# Fitting a Minibinder to the Strands of a DNA-Binding Protein

A sheet of β-strands is an awkward surface for a helix to grip. At this site on the single-stranded DNA-binding protein of Prevotella intermedia, aromatic and aliphatic side chains lie among lysines, arginines and acids. A binder has to cover the greasy parts without leaving buried polar groups short of partners.

We start from a 79-residue minibinder with three helices. All structures and binding effects here come from computation, not experiment.

Target sequence: MLNAEIIGNLGCDAETRVNNGEKFYTFRVASSYKYVNKKTGEIVTETTWVSIVSRFLSEGILQYLKKGTKVFIRGRLEVKPYYGKDGKEHIGVNITANEVELCGGKSEDQNTETTESTNTNNNKIEDSDEPF

Starting binder: SEEEYEEFLRAVYESGARFLRSLLEDNGGELSDELEDEVYGFMHNMLNLIGAEFGFDIDLSVKEFHNFVDSFIESFLAQ

Co-folded model of the target and the binder:
Amino acid sequence: MLNAEIIGNLGCDAETRVNNGEKFYTFRVASSYKYVNKKTGEIVTETTWVSIVSRFLSEGILQYLKKGTKVFIRGRLEVKPYYGKDGKEHIGVNITANEVELCGGKSEDQNTETTESTNTNNNKIEDSDEPF
Amino acid sequence: SEEEYEEFLRAVYESGARFLRSLLEDNGGELSDELEDEVYGFMHNMLNLIGAEFGFDIDLSVKEFHNFVDSFIESFLAQ
């Protein structure tokens, strides 16, 4: 079993699907990591897109799973390669979630110049004020 | 069953259509080679995620996968 935990922002509204009368939900999450390049002093942001499927959402959470919403995801990780049109190998990253939780209040999804969910405990690392 | 497989394919197609429409809207209606590669990645992920939910173990060759995505794009653009 390979498990992962991520925090990130939805890239689209969650979709509801049905199989055999049972619902499941799909969405994509952008998880970003910032660090300072020790050679240049520049802030580097690395973003990983992860596709999510879940059969279980806490009561009422679905209505909040909109583009830009910040969430915590835990579940079974699958990494599957594919060849793109460019002929190069790419890596698909998927999580079958058993936990989906909201990470505080909803922020603006596209122009978060100052984000509340922040940034304040790493003054030595220029934590730019972007939540995505 | 064949009915489940058709439902599975329809679900993948519908997710792809929403993604591609949004992608085109965000990029001025153009589908560049770079944007097509994004469609490949999205469709790959949907085949696997939705397939797992329907109980299908999707194992397409590279050629089969490319034909699937190319047919989807062609069908979408023909609307």
């Amino acid at each position: 079993m390979l498990n992962a935990e991520i925090i990130g922002n939805l890239g689209c509204d969650a979709e509801t699907r049905v199989n055999n009368g049972e619902k499941f939900y799909t969405f994509r999450v952008a998880s970003s990591y910032k660090y300072v390049n020790k050679k240049t002093g520049e802030i580097v942001t690395e973003t990983t897109w992860v596709s999510i499927v879940s059969r279980f959402l806490s009561e009422g959470i679905l209505q909040y799973l909109k583009k830009g919403t910040k969430v915590f995801i835990r579940g079974r990780l699958e990494v599957k390669p594919y060849y793109g049109k460019d002929g190069k190998e790419h890596i698909g990253v998927n999580i079958t979630a058993n936990e989906v939780e909201l990470c505080g209040g909803k922020s603006e999804d596209q122009n978060t110049e100052t984000t509340e969910s922040t940034n304040t405990n790493n003054n030595k690392i220029e934590d730019s004020d972007e939540p995505f | 069953s064949e009915e489940e497989y058709e439902e599975f394919l329809r679900a993948v197609y519908e997710s792809g259509a929403r993604f591609l429409r949004s992608l085109l809207e965000d990029n001025g209606g153009e589908l560049s080679d770079e944007l097509e590669d994004e469609v490949y990645g999205f469709m790959h992920n949907m085949l696997n995620l939705i397939g797992a939910e329907f109980g299908f173990d999707i194992d397409l060759s590279v050629k089969e996968f490319h034909n699937f995505v190319d047919s989807f794009i062609e069908s979408f653009l023909a609307q």

Every mutation is in the binder, and each mutant is compared with the working design, the best one so far.

## 1. E36D and L49N

On helix 2, E36 forms a salt bridge with target K85, while L49 rests on target S51, I52, V53 and N94. Predicted affinity is lower, so we keep the starting design. The mutant has no reliable pose to inspect, but a shorter acid may miss the lysine, and an amide may suit the leucine's partly greasy seat poorly.

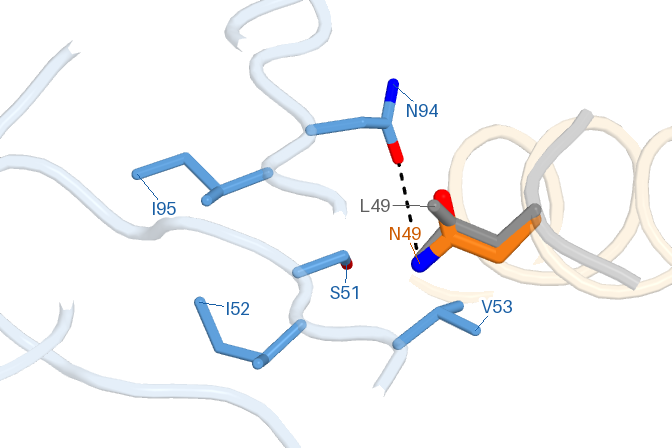
L49N beside target S51, I52, V53 and N94, with the old side chain gray, the new one orange and target residues blue. Each close-up shows one of several predicted models, with close polar atoms joined by dashes; the text goes by what most predictions agree on, which may be fewer bonds.

## 2. S22D and D26E

Neither of these helix 1 residues holds a steady contact with the target. Predicted affinity rises, and both mutations enter the working design. D22 still has no partner, but E26 makes a salt bridge with target K67. Glutamate's extra reach is the likely explanation, though it is not tested alone.

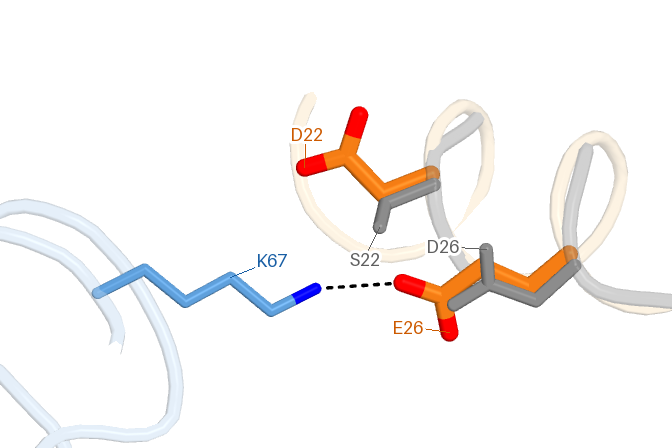
D26E and S22D with target K67.

## 3. H44F and F54Y

On helix 2, H44 lies against target K80 and Y82 and hydrogen-bonds to the K80 backbone; F54 touches target N19 and F24. Predicted affinity barely moves, and neither mutation is kept. F44 gives up the hydrogen bond but adds target P81 and G92, while Y54 keeps the same neighbors. Gains and losses may cancel.

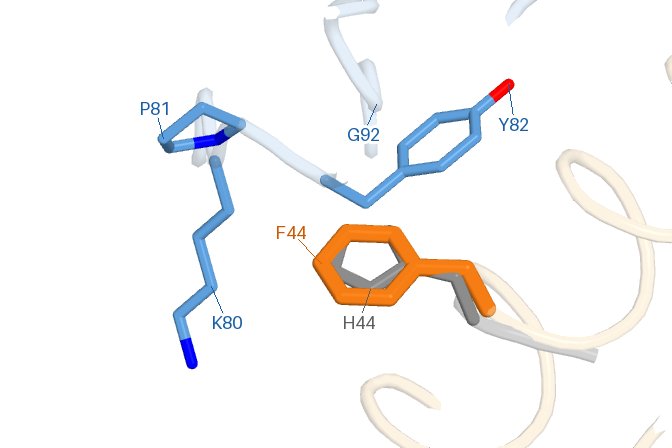
H44F with target K80, P81, Y82 and G92.

## 4. D37E

D37, on helix 2, hydrogen-bonds to the backbone of target K85 and sits near the like charge of target D86. This single mutation gives higher predicted affinity and is carried forward. E37 packs along target G84, K85 and D86 and bonds to the backbone of the latter two. One more methylene seems to improve the fit to this loop, although the neighboring negative charge remains.

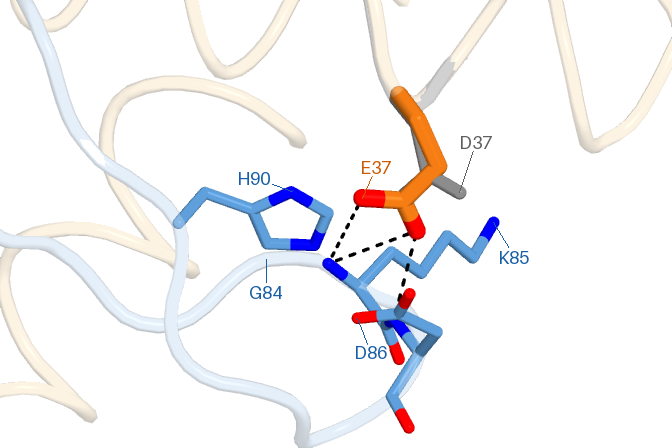
D37E with target G84, K85, D86 and H90.

## 5. E4A, E37D and H44F

E4, on helix 1, hydrogen-bonds to target N20, E37 holds the target's K85 loop, and H44 touches target K80 and Y82. The mutant's predicted affinity is lower, and it is dropped. A4 loses its partner, F44 adds target P81, and D37 retains only its unfavorable closeness to target D86. Given mutant 4, shortening residue 37 probably contributes.

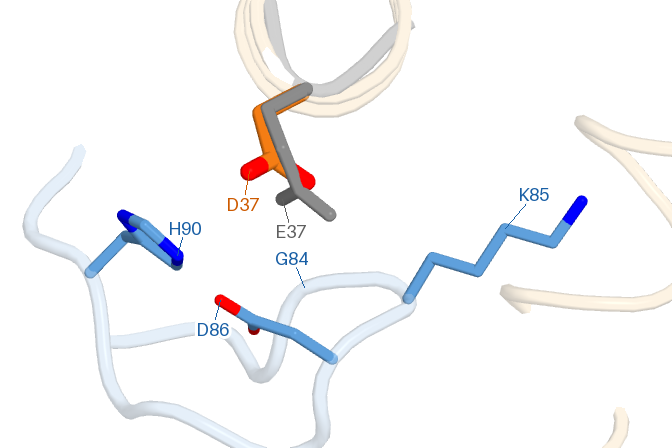
E37D with target G84, K85, D86 and H90.

## 6. A11Q and R18L

On helix 1, A11 just grazes target R17. R18 forms a salt bridge with target E15 and a hydrogen bond to the target's D13 backbone. Predicted affinity is higher, so the working design takes both mutations.

Q11 packs against target R17 and bonds to the backbone of target V18, and binder I50 now touches that arginine too. L18 leans on target E15 without any charge pairing. Exposed salt bridges often contribute little, so better packing may outweigh the loss.

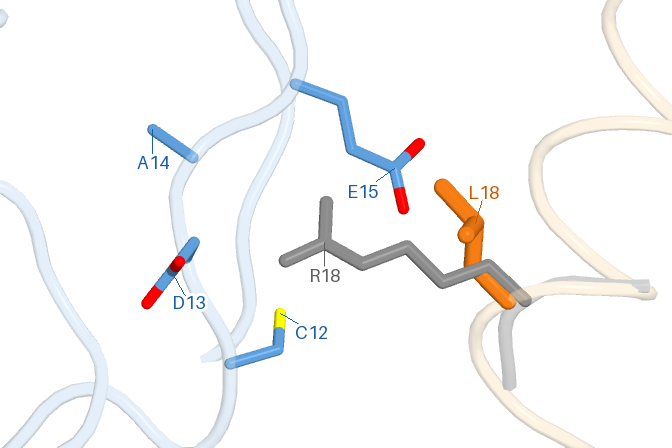
R18L with target C12, D13, A14 and E15.

## 7. E26Y, L35M and V62I

E26 pairs with target K67, L35 on helix 2 has no steady partner, and V62 on helix 3 touches target Y83. Predicted affinity falls, and the mutant is set aside. Y26 and M35 make no lasting contacts, while I62 stays on the tyrosine. The missing salt bridge is a plausible cause, consistent with mutant 2.

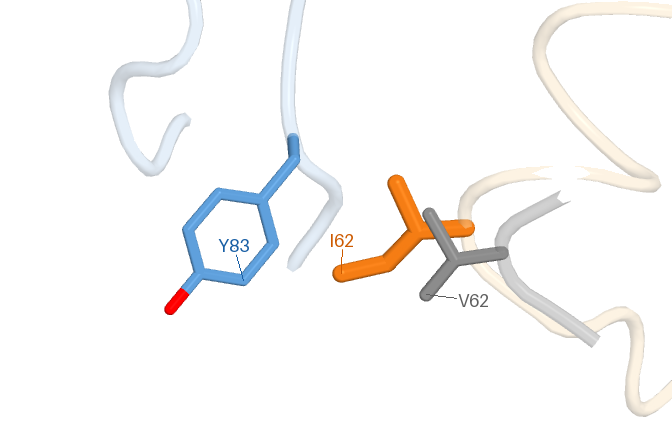
V62I with target Y83.

## 8. L49D and F65R

L49 covers the target strands around I52 and V53, and F65, on helix 3, lies against target Y82. Predicted affinity is far lower, and both mutations are discarded. No dependable pose emerges. Two hydrophobic contacts have been replaced with charges, which are probably costly to strip of water.

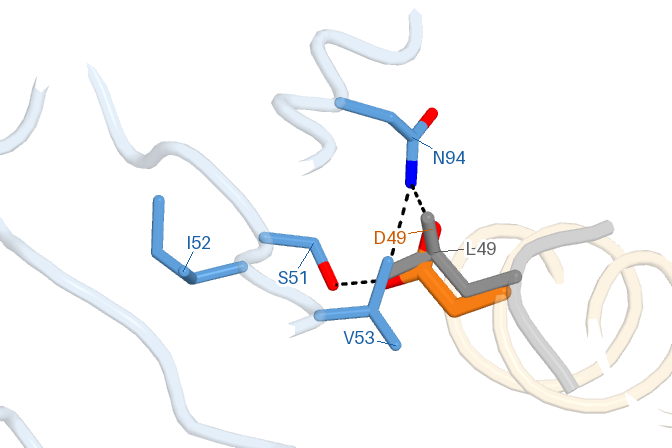
L49D with target S51, I52, V53 and N94.

## 9. E4K, F42Y and H44F

E4 bonds to target N20, F42 on helix 2 packs against target R28, and H44 meets target K80 and Y82. Together the three raise predicted affinity and join the working design.

K4 only brushes target N19 and N20, Y42 stays on the arginine, and F44 spreads over target K80, P81, Y82 and G92. That broader coverage may help, but H44F also appears in mutants 3 and 5, which bring no gain, so it cannot take the credit alone.

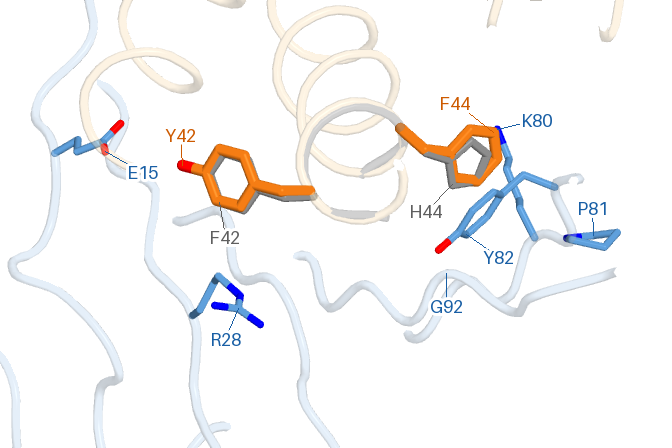
H44F and F42Y with target E15, R28, K80, P81, Y82 and G92.

## 10. E3A and E25R

These helix 1 glutamates have no regular target partners. Predicted affinity is essentially unchanged, and the working design stands. Neither replacement engages the target, which probably explains why even a charge reversal matters so little.

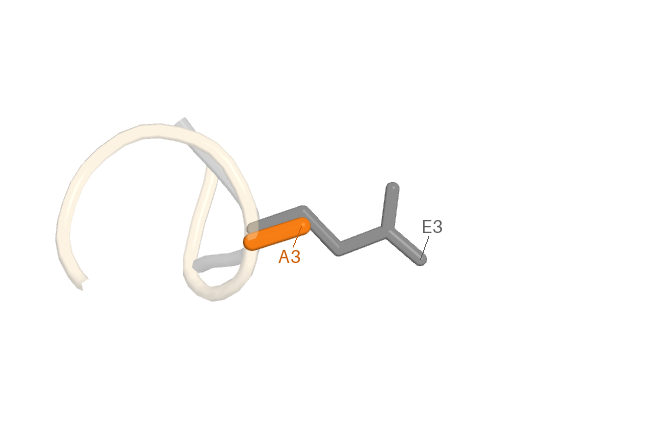
E3A, with no target residue near enough to draw.

## 11. Q11K and E53L

Q11 contacts target R17 and V18. E53, on helix 2, packs against target F24, V53 and R55 and forms a salt bridge with that arginine. Predicted affinity drops sharply, so neither mutation stays.

K11 loses both contacts, and binder I50 also leaves target R17. L53 keeps the packing but not the salt bridge. Repulsion between K11 and target R17 could be responsible, as could the lost charge pair.

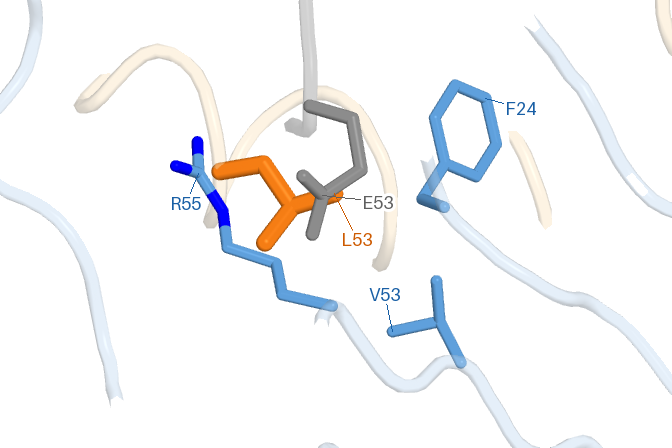
E53L with target F24, V53 and R55.

## 12. D59N

D59 sits in a binder loop without steady target contact. Predicted affinity stays about level, and we keep the aspartate. N59 finds no partner either, so this charge appears unimportant to the interface.

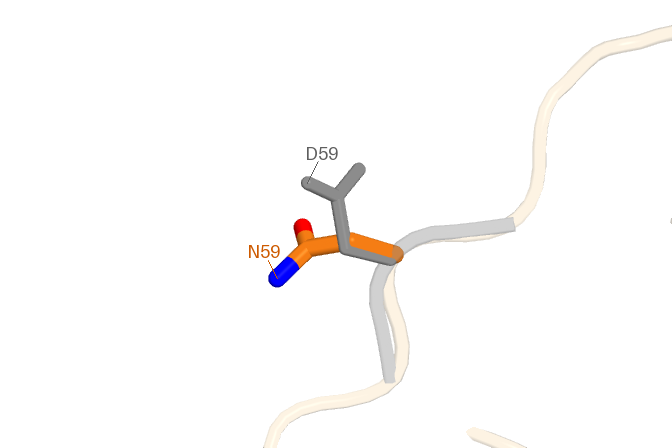
D59N, with no target residue close enough to show.

## 13. K4L, L18H and E53I

K4 brushes target N19 and N20, L18 rests on target E15, and E53 pairs with target R55. The result is similar predicted affinity, and nothing is adopted.

L4 grazes target N19, H18 hydrogen-bonds to target E15, and I53 packs on target N19, F24, V53 and R55. The salt bridge at 53 thus looks dispensable here. That shifts suspicion in mutant 11 toward Q11K, without proving the case.

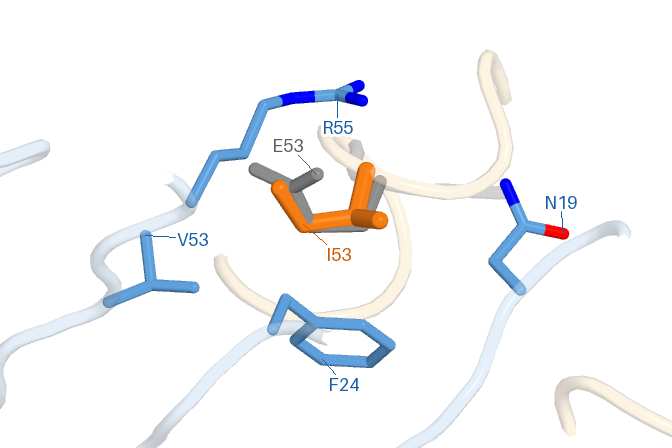
E53I with target N19, F24, V53 and R55.

## 14. K63E and N67S

Both helix 3 residues lack lasting target contacts. Predicted affinity hardly changes, and the pair is left behind. E63 and S67 likewise stay out of the interface, the likely reason for the flat result.

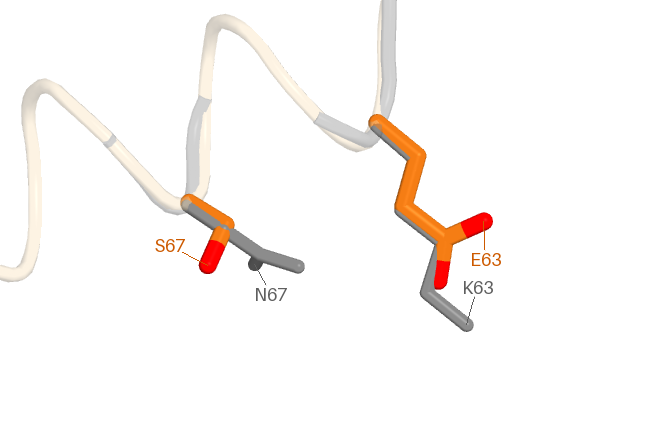
K63E and N67S, with no target residue within drawing range.

## 15. S71D

S71, farther along helix 3, has no steady partner on the target. The mutant matches the working design in predicted affinity, more or less, and is not kept. The added charge apparently has nothing to interact with.

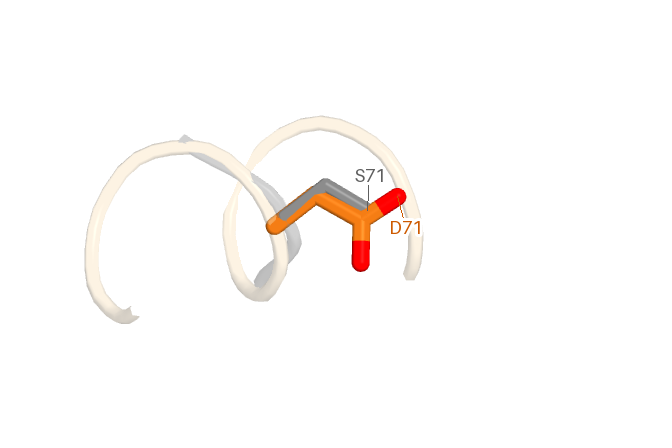
S71D, with no target residue near enough to appear.

## 16. L18M, F44I and N48R

L18 touches target E15, F44 covers target K80, P81, Y82 and G92, and N48 on helix 2 skims target K80 and N94. Predicted affinity is much lower, and the mutant is dropped.

M18 makes only slight contact, and I44 keeps just target Y82. R48 packs on target K80 and bonds to the target's P81 backbone, while binder N45 loses target S51 and N94. Removing a flat ring and placing an arginine beside a lysine may both disturb helix 2's fit.

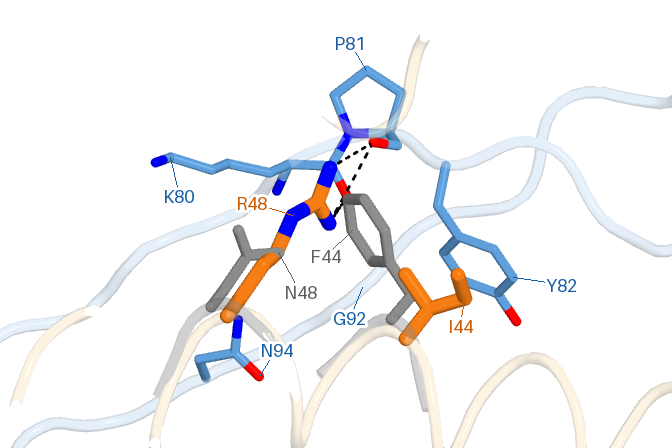
F44I and N48R with target K80, P81, Y82, G92 and N94.

## 17. L18R and F44Y

L18 again starts on target E15, and F44 on the patch around target P81. This pair lowers predicted affinity and is not retained. R18 restores its salt bridge, and Y44 bonds to the target's P81 backbone but loses target G92. Binder Q11 and N45 also stop packing on target R17 and N94, respectively. The new polar bonds may not repay the lost packing.

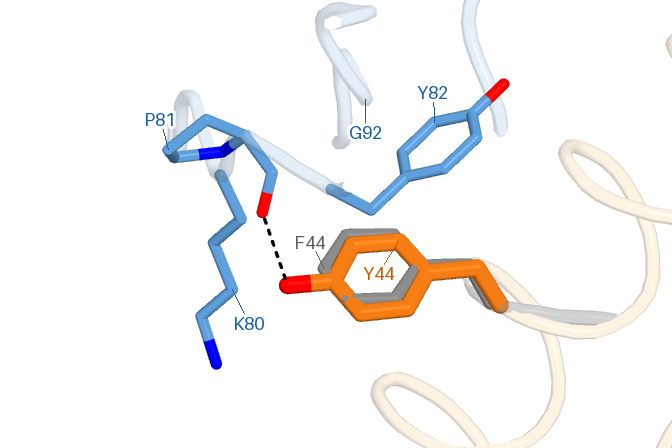
F44Y with target K80, P81, Y82 and G92.

## 18. F19M, F44W and E53Q

F19, on helix 1, grazes target R28, F44 lies over the target's P81 patch, and E53 pairs with target R55. Predicted affinity holds roughly steady, leaving the working design in place.

M19 packs on target R28, and Q53 hydrogen-bonds to target R55. W44 covers target K80, P81 and Y82 and bonds to the K80 backbone. It too lacks target G92, so that contact seems optional.

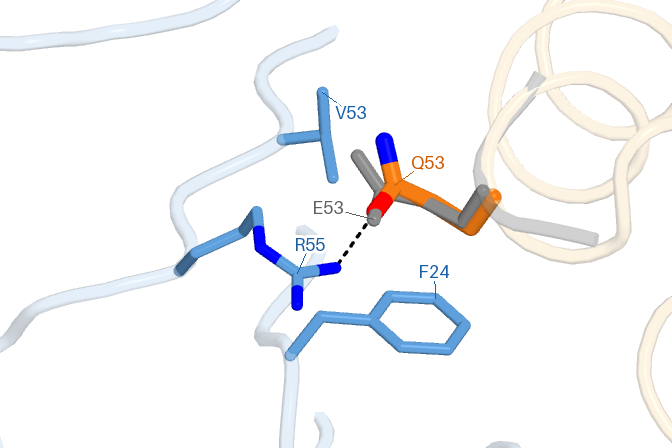
E53Q with target F24, V53 and R55.

## What this target wants

The best design is mutant 9, carrying E4K, A11Q, R18L, S22D, D26E, D37E, F42Y and H44F. Its modelled interface is confident, and its predicted affinity is far higher than the starting binder's.

Final binder: SEEKYEEFLRQVYESGALFLRDLLEENGGELSDELEEEVYGYMFNMLNLIGAEFGFDIDLSVKEFHNFVDSFIESFLAQ

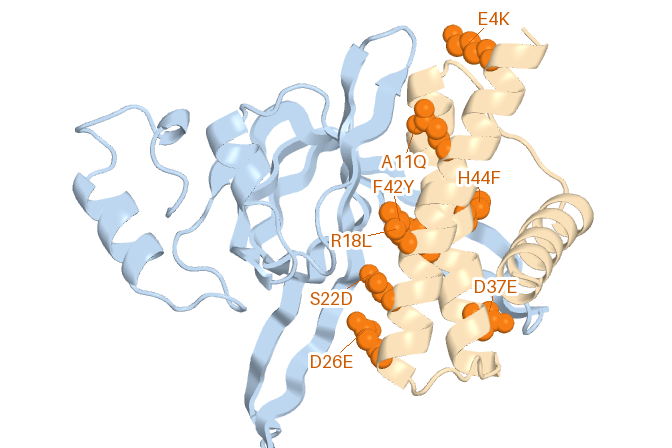
The final complex, with the target pale blue, the binder pale orange and the changed side chains as orange spheres.

The predictions favor a largely hydrophobic helix 2 laid across the strands: leucine at 49 over target I52 and V53, and a ring at 44, preferably phenylalanine or tryptophan, over target K80 to Y82. Binder N45 bonds to target S51, Y42 meets target R28, and I50 and F54 cover target F24. From helix 3, V62 and F65 lie on target Y83 and Y82.

Around the rim, they favor side chains with reach: glutamate at 37 for the target's K85 loop, the only gain traced to a single mutation, glutamates at 26 and 36 for target K67 and K85, and glutamine at 11 for target R17 and V18. Positions 18 and 53 appear not to need their salt bridges.

Judging from combined mutations, the things to avoid are polar or charged residues at 49, a charge at 65, isoleucine at 44, and positive charges at 11 or 48, next to the target's own.